Mutational analysis of a nanobody designed against acylphosphatase

The target was an acylphosphatase from Spirochaetota, a small enzyme that hydrolyses acyl phosphates. The site comprised one face of a helix and the β-strands beside it, and the binder was a 122-residue nanobody (VHH). All structures and effects on binding were computed, not measured, and are at best reasonable estimates.

Target sequence: MKTFHIIAEGRVQRVGFRYFVHNAAKSLQIRGWIRNRLDGAIEIMAQGNDENVEKLIYQIKKGPSLAKVIAVTVNIIDYIEFKDFKIKETE

Starting nanobody: QVQLVESGGGSVQPGESLRLSCQASGRISDNFVLAWYRQAPGKQRELVARINNAGITLYGDSAWGRFTISRDNTRNTVYLQMTSLNVEDTAVYYCNGAERRFFFKESGDDYWGRGTQVTVSS

In silico complex, binder last:
Amino acid sequence: MKTFHIIAEGRVQRVGFRYFVHNAAKSLQIRGWIRNRLDGAIEIMAQGNDENVEKLIYQIKKGPSLAKVIAVTVNIIDYIEFKDFKIKETE
Amino acid sequence: QVQLVESGGGSVQPGESLRLSCQASGRISDNFVLAWYRQAPGKQRELVARINNAGITLYGDSAWGRFTISRDNTRNTVYLQMTSLNVEDTAVYYCNGAERRFFFKESGDDYWGRGTQVTVSS
Repeated sequence: MKTFHIIAEGRVQRVGFRYFVHNAAKSLQIRGWIRNRLDGAIEIMAQGNDENVEKLIYQIKKGPSLAKVIAVTVNIIDYIEFKDFKIKETE
Repeated sequence: QVQLVESGGGSVQPGESLRLSCQASGRISDNFVLAWYRQAPGKQRELVARINNAGITLYGDSAWGRFTISRDNTRNTVYLQMTSLNVEDTAVYYCNGAERRFFFKESGDDYWGRGTQVTVSS
């Protein structure tokens, strides 16, 4: 099982993005977290079924209606166990 | 049939930058993923970076933080901007294209360019 580190850039803060991703992750049985970054990006850790993580990544690229996602960068990292999907503090 | 032609290779000194280009021509579908691989002498070919038609990117360990892949869908061109080059980046860089989901599924035939040499030396 892999863990995915995902950065979304663009007009992605203050547009309901974290709520959008949290709901999608729960429905896709994905564990991890999401947070705003101080540089204006959204940062996600995602762990789950590979097909479902791919679905989440494409939903992140689309974004909620008020967002404008310019870039999505994905890295695959060593397994980190998560129990749920959390919204974390801005960092 | 897809053809891939790399350009922009050359010799540079450590710390310098270089931009590679790859022109794709032929039958390019919406699921066509473009990538850069590299092969140093005596080493196996390794992924540098991958980008799909939607602009979602994936980086190999050696490229992370220093290299940027980008794509111009109107020109069917993929770029690799390389910065902070060091001697270990010396390799032949290959453009690759294939039909696939972003990063999990191999599918269809891979297409390879002939490669472009990048040499980093004092």

Residues are numbered sequentially along each chain, not by an antibody scheme. In the starting model, binder CDR2 lay along a target strand, with T57 forming backbone hydrogen bonds to target V72 and V74. Binder I56 nestled among target I57, Y58, K61 and V72, and binder N52 hydrogen-bonded to target Y58. Binder L58, Y59 and framework W64 met target I76, T73 and N75, respectively, while CDR3 reached the helix through F103 and F104. Each candidate was made from, and compared with, the best design so far, termed the incumbent. All mutations were in the binder.

Candidate 1. The combination I56V, F103Y and F104H was predicted to destabilize the complex greatly. No reliable pose emerged, so new contacts could not be assigned. Valine shortened the CDR2 side chain lying between helix and strand, tyrosine added a hydroxyl near target E54, and histidine replaced the nonpolar ring against target F4. Poorer hydrophobic packing was a plausible cause, although no mutation was isolated.

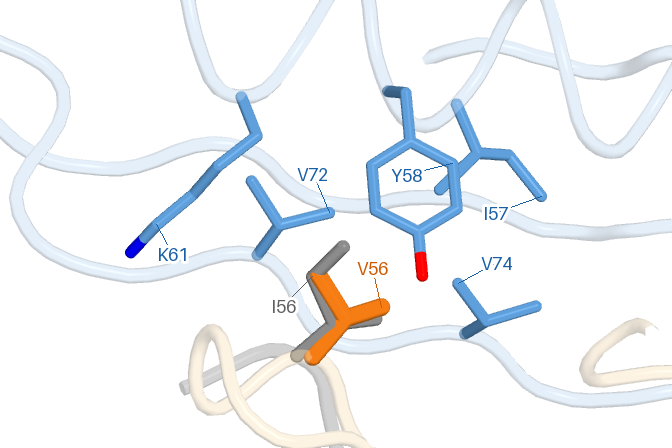
I56V near target I57, Y58, K61, V72 and V74, with the old side chain gray, the new one orange and target residues blue. Dashes in these pictures mark polar contacts in a single prediction; some don't hold up in repeat predictions, and the text doesn't count them.

Candidate 2. With A54L, I56P and F104V, modelled engagement of the target waned, and the binder's placement became uncertain. A54 had only grazed target Y58 and K61, whereas I56 and F104 had packed against the site. Proline may have distorted the backbone next to the strand pairing, and valine may have fallen short of target F4.

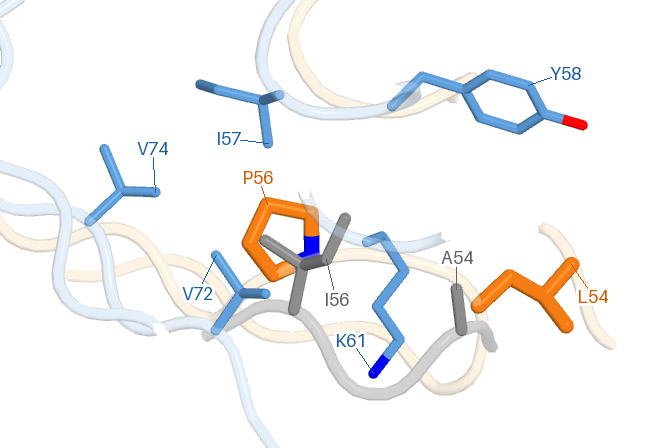
I56P and A54L beside target I57, Y58, K61, V72 and V74.

Candidate 3. Were the binder to take on F102V, the expected result would be weaker binding. In CDR3, phenylalanine had made only marginal contact with target E54, whereas valine packed against it. The contacts did not explain the decline.

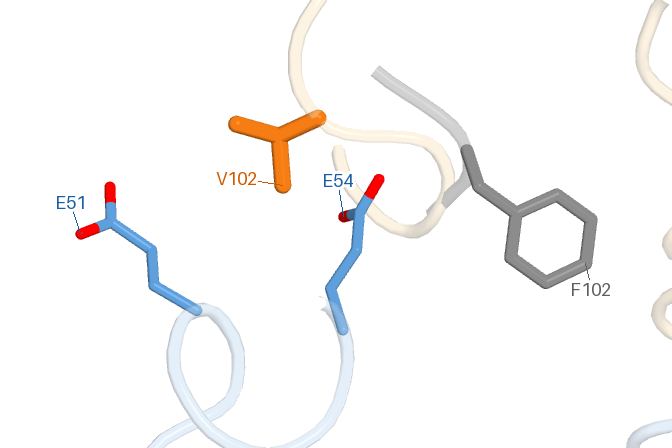
F102V with target E51 and E54, the old binder superimposed on the new pose.

Candidate 4. Together, Y59D, R101S and F103L strongly destabilized the computed complex, leaving no dependable pose. Y59 had rested on target T73, R101 had brushed target E54, and F103 had both packed against that glutamate and bonded to it through the backbone. The loss of either aromatic ring, or of a positive charge near the acidic helix, could have contributed.

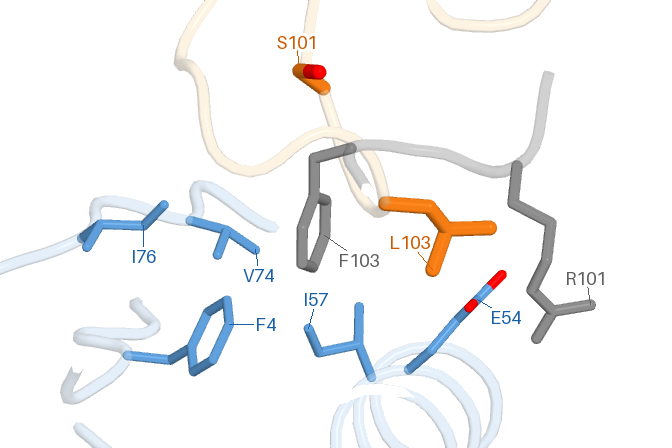
F103L and R101S with target F4, E54, I57, V74 and I76.

Candidate 5. Predicted engagement by the D30S variant persisted essentially unchanged. Neither aspartate nor serine at this CDR1 position made sustained contact with the target. Elsewhere, binder L58 gained contact with target N75, and binder W64 with target H5, without evident benefit. The mutation was not retained.

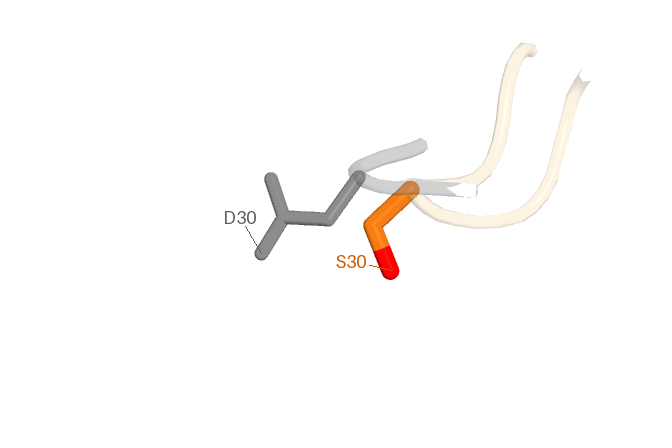
D30S, with no target residue near enough to be drawn.

Candidate 6. Were the binder to adopt I56Y, a large loss of binding would be expected. Isoleucine had fitted among target I57, Y58, K61 and V72; with tyrosine, the binder could not be placed reliably. This single mutation suggested that the space between helix and strand suited a compact aliphatic group better than a large ring with a polar tip.

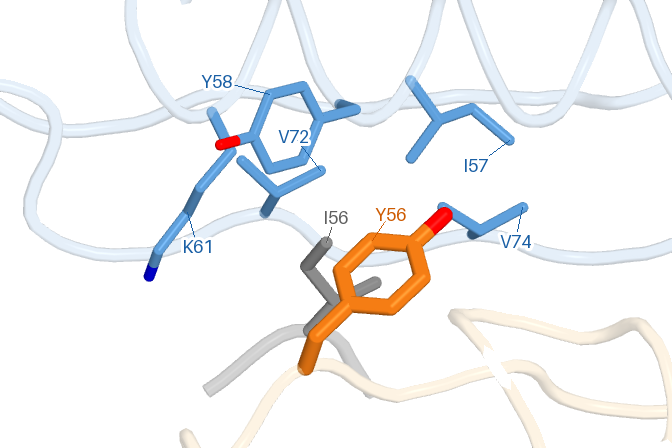
I56Y amid target I57, Y58, K61, V72 and V74.

Candidate 7. The set R101K, F103A and F104R was predicted to destabilize the complex severely, and no clear binding geometry remained. Lysine preserved the charge at 101, but the rings that had lain against target E54 and F4 were both removed. Arginine might seem to suit an acidic helix, yet position 104 also faced target F4, probably a poor setting for a charge.

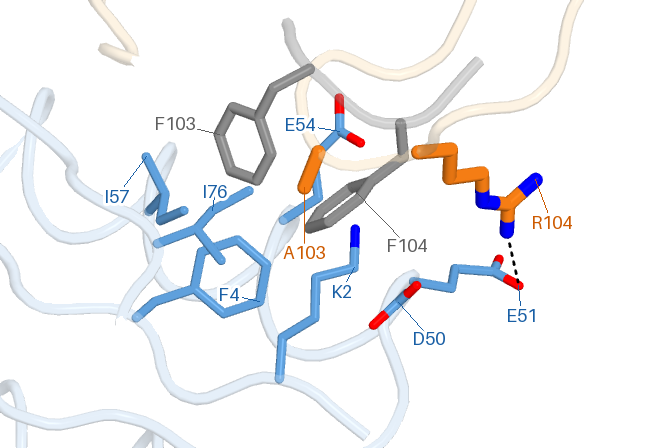
F103A and F104R with target K2, F4, D50, E51, E54, I57 and I76.

Candidate 8. For the T57H, L58M and F102W variant, computed engagement waned, and the new contacts were unresolved. T57 had paired with target V72 and V74, L58 had leaned on target I76, and F102 had skimmed target E54. Because β-branched threonine favors an extended backbone, its replacement may have loosened the pairing, though the other mutations could equally have been responsible.

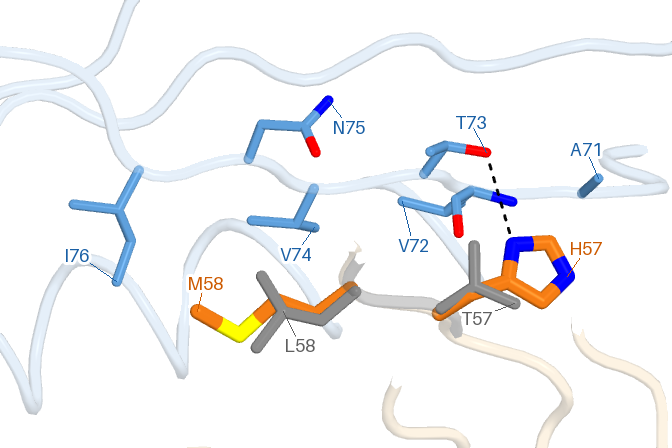
T57H and L58M along target A71, V72, T73, V74, N75 and I76.

Candidate 9. Were the binder to acquire E99D, F104L and K105S, the predicted result would be improved binding. F104 had contacted target F4 and E54; leucine kept both, reached target V53 and I57, and added a backbone hydrogen bond to E54. Binder W64 also gained contact with target H5. Positions 99 and 105 had no lasting target contact before or after. A better fit of leucine among the nonpolar side chains was thus a likely, though unisolated, explanation. This candidate became the incumbent, with all three mutations carried forward.

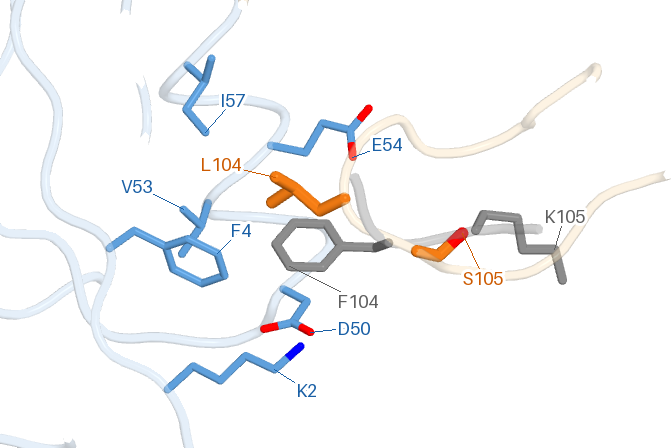
F104L and K105S with target K2, F4, D50, V53, E54 and I57.

Candidate 10. Introducing A54S, F102R and F103S greatly destabilized the modelled complex, and no trustworthy pose was obtained. In the incumbent, A54 had lightly touched target K61, F102 had lain against target E51 and E54, and F103 had made a backbone hydrogen bond to E54. Any attraction between arginine and the glutamates apparently failed to offset the cost of making all three positions polar.

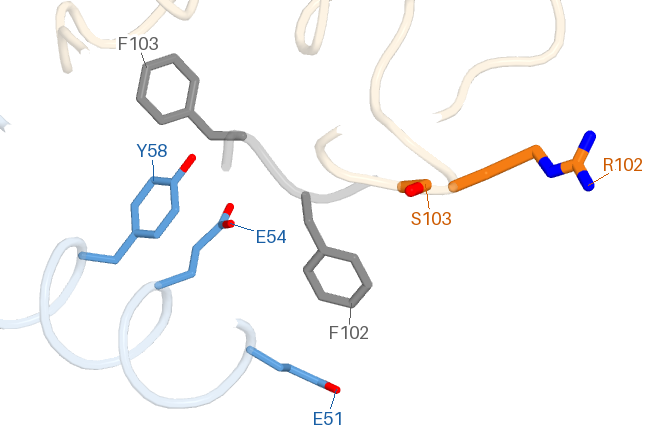
F103S and F102R with target E51, E54 and Y58, the variant superimposed on the earlier design's pose.

Candidate 11. With L58R, F102R and F103W, predicted engagement fell sharply, and the binder had no well-defined position. L58 had covered target V74, N75 and I76, a largely nonpolar stretch of strand that was probably ill suited to arginine. The added charge and bulk in CDR3 may also have disturbed the contacts with target E51 and E54.

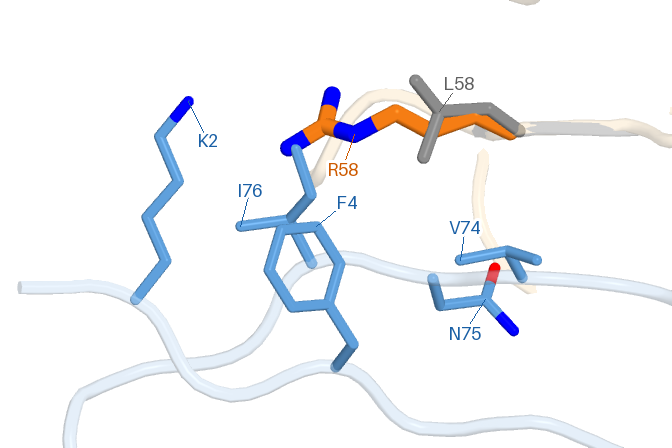
L58R with target K2, F4, V74, N75 and I76, the variant overlaid on the earlier design's pose.

Candidate 12. Were Y59F, R101E and L104V adopted, the expected result would be a large loss of binding. No pose could be assigned with confidence. Y59, which had contacted target T73 and paired with the backbone of target V74, lost only its hydroxyl. Likelier liabilities were the negative charge at 101, near target E54, and a valine perhaps too short to reach target F4, V53 and I57 as leucine had.

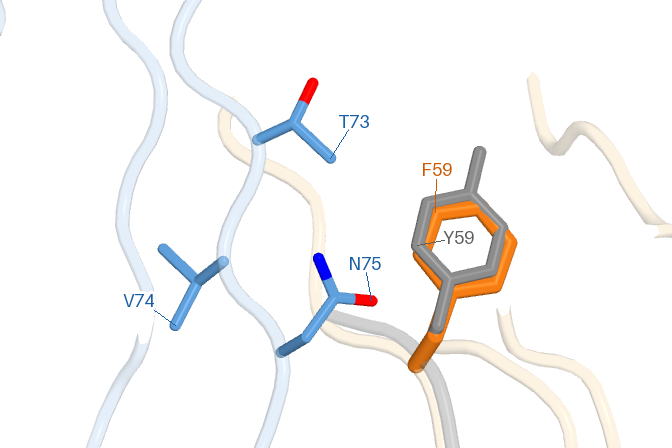
Y59F beside target T73, V74 and N75.

Candidate 13. In combination, I56V, F102L and F103Y were computed to destabilize the complex markedly, leaving its geometry uncertain. Valine removed a methyl group from the contact with target I57, Y58, K61 and V72, while the CDR3 mutations altered residues facing target E51 and E54. I56V and F103Y had also occurred together in candidate 1, which cast suspicion on the pair without distinguishing between them.

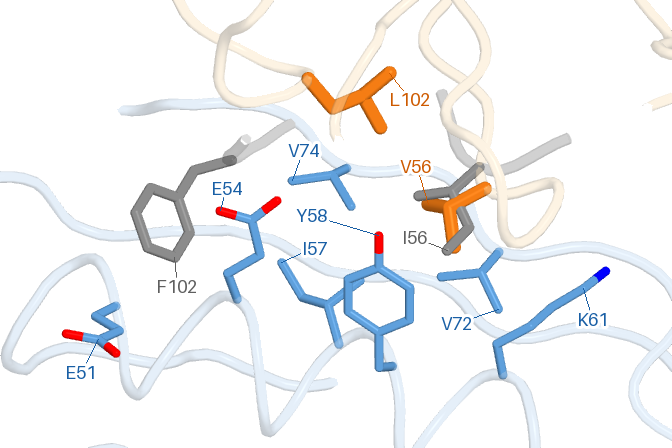
I56V and F102L with target E51, E54, I57, Y58, K61, V72 and V74.

Candidate 14. Modelled engagement by the I56F variant waned. Phenylalanine retained contact with target Y58 and K61 but not I57 or V72. The hydrogen bonds from binder N52 to target Y58, and from binder T57 to target V72 and V74, disappeared. New packing of binder L58 against target F4 and a salt bridge between binder E106 and target K2 did not compensate. The ring appeared to displace CDR2 from the strand, consistent with the result for tyrosine.

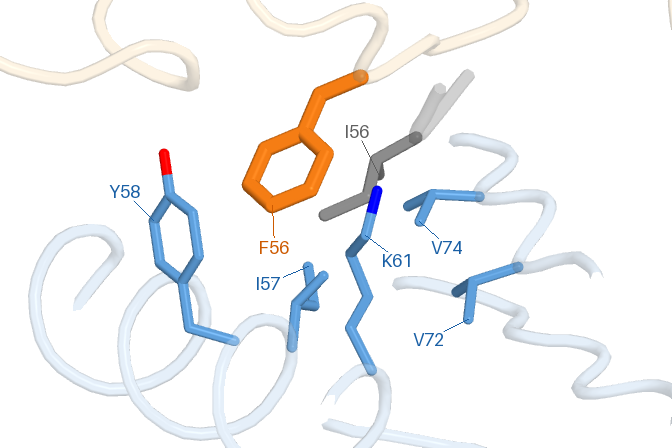
I56F amid target I57, Y58, K61, V72 and V74.

Candidate 15. Were the binder to take on F102G, the predicted result would be an improvement in binding. Phenylalanine had packed against target E51 and E54, whereas glycine scarcely reached E54, so direct contacts did not explain the gain. Glycine's backbone freedom may have let CDR3 settle more comfortably, which would also fit the decline with the more restricted valine in candidate 3, albeit in a different background. F102G joined the incumbent.

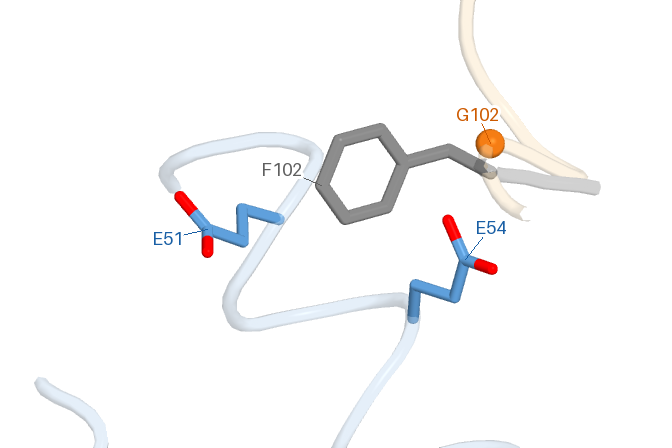
F102G next to target E51 and E54.

Candidate 16. The combination V33I, F103L and S107D was predicted to stabilize the complex. L103 kept the backbone hydrogen bond to target E54, and neither position 33 in CDR1 nor 107 in CDR3 touched the target consistently before or after, so the contacts left the gain unexplained. The result did show that F103L, part of the unfavorable candidate 4, could be accommodated in another context. All three mutations entered the incumbent.

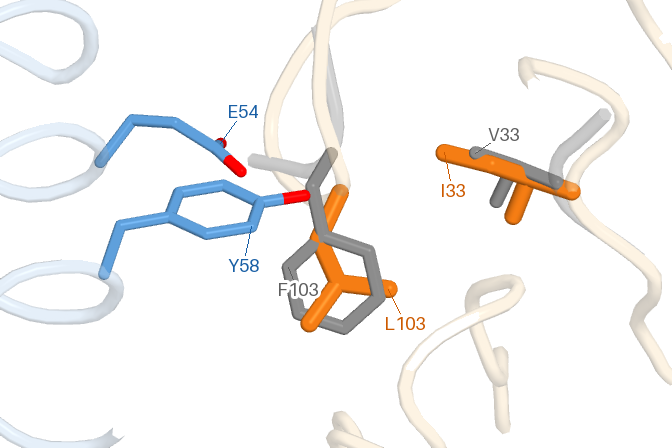
F103L and V33I with target E54 and Y58.

Candidate 17. With I56L, T57F and L104Y, computed engagement dropped steeply, and no credible pose remained. The mutations reshaped the side chain against target I57, Y58, K61 and V72, replaced the strand-pairing threonine, and put a phenol where leucine had met target F4, V53, E54 and I57. Crowding at position 104 was plausible, but could not be separated from the CDR2 changes.

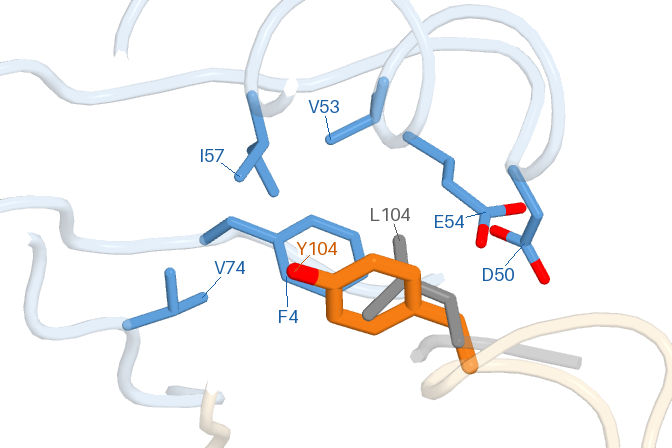
L104Y with target F4, D50, V53, E54, I57 and V74.

Candidate 18. Were the binder to carry T57L, L104K and S105R, a large loss of binding would be expected. Its placement was indeterminate. Leucine replaced the threonine paired with target V72 and V74, lysine brought charge to the patch around target F4, V53 and I57, and arginine replaced a serine that had just grazed target E54. Any attraction to the acidic helix was presumably outweighed by poorer packing or strand pairing.

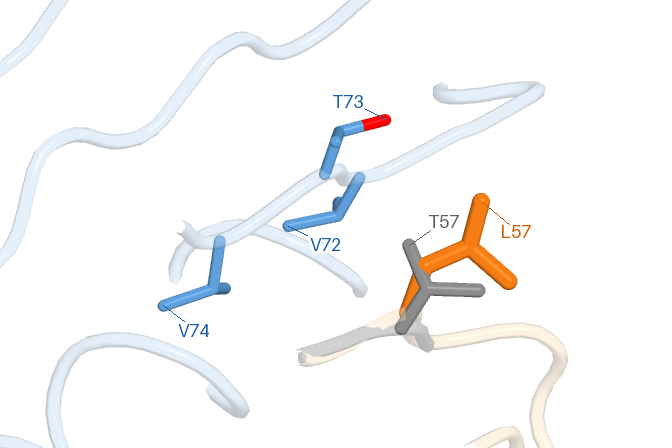
T57L alongside target V72, T73 and V74.

The best design overall was candidate 16, which was predicted to bind far better than the starting nanobody. It carried V33I, E99D, F102G, F103L, F104L, K105S and S107D, and its interface was modelled with confidence.

Final nanobody: QVQLVESGGGSVQPGESLRLSCQASGRISDNFILAWYRQAPGKQRELVARINNAGITLYGDSAWGRFTISRDNTRNTVYLQMTSLNVEDTAVYYCNGADRRGLLSEDGDDYWGRGTQVTVSS

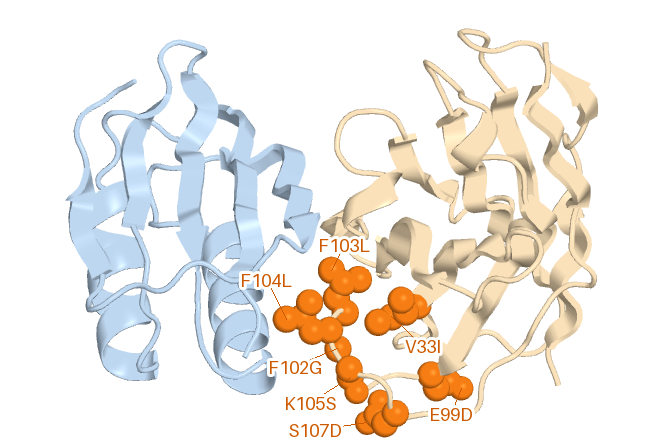
The whole final complex, with the target pale blue, the binder pale orange and side chains that differ from the start as orange spheres.

Taken together, the predictions favored a binder that paired with the target strand and set aliphatic side chains against the neighboring helix. In CDR2, T57 bonded backbone to backbone with target V72 and V74, and Y59 with target V74 and I76, while nonpolar L58 packed alongside. Binder N52 hydrogen-bonded to target Y58, and framework W64 lay against target H5, N75 and I77, also bonding to N75. None of these binder residues was mutated alone, so the case for keeping them rested largely on their contacts. Position 56 favored isoleucine: both aromatic replacements were unfavorable on their own, and valine, leucine and proline appeared only in unfavorable combinations.

In CDR3, the predictions favored glycine at 102, leucine or phenylalanine at 103 with its backbone bond to target E54, and leucine at 104, bonding to the same glutamate while packing against target F4, V53 and I57. They disfavored rings at 56, valine at 102, and combinations that replaced T57 or put positive charge at 58, 102 or 104, despite the acidic helix. Binder D61 remained close to target D78, a possible repulsion that no candidate tested.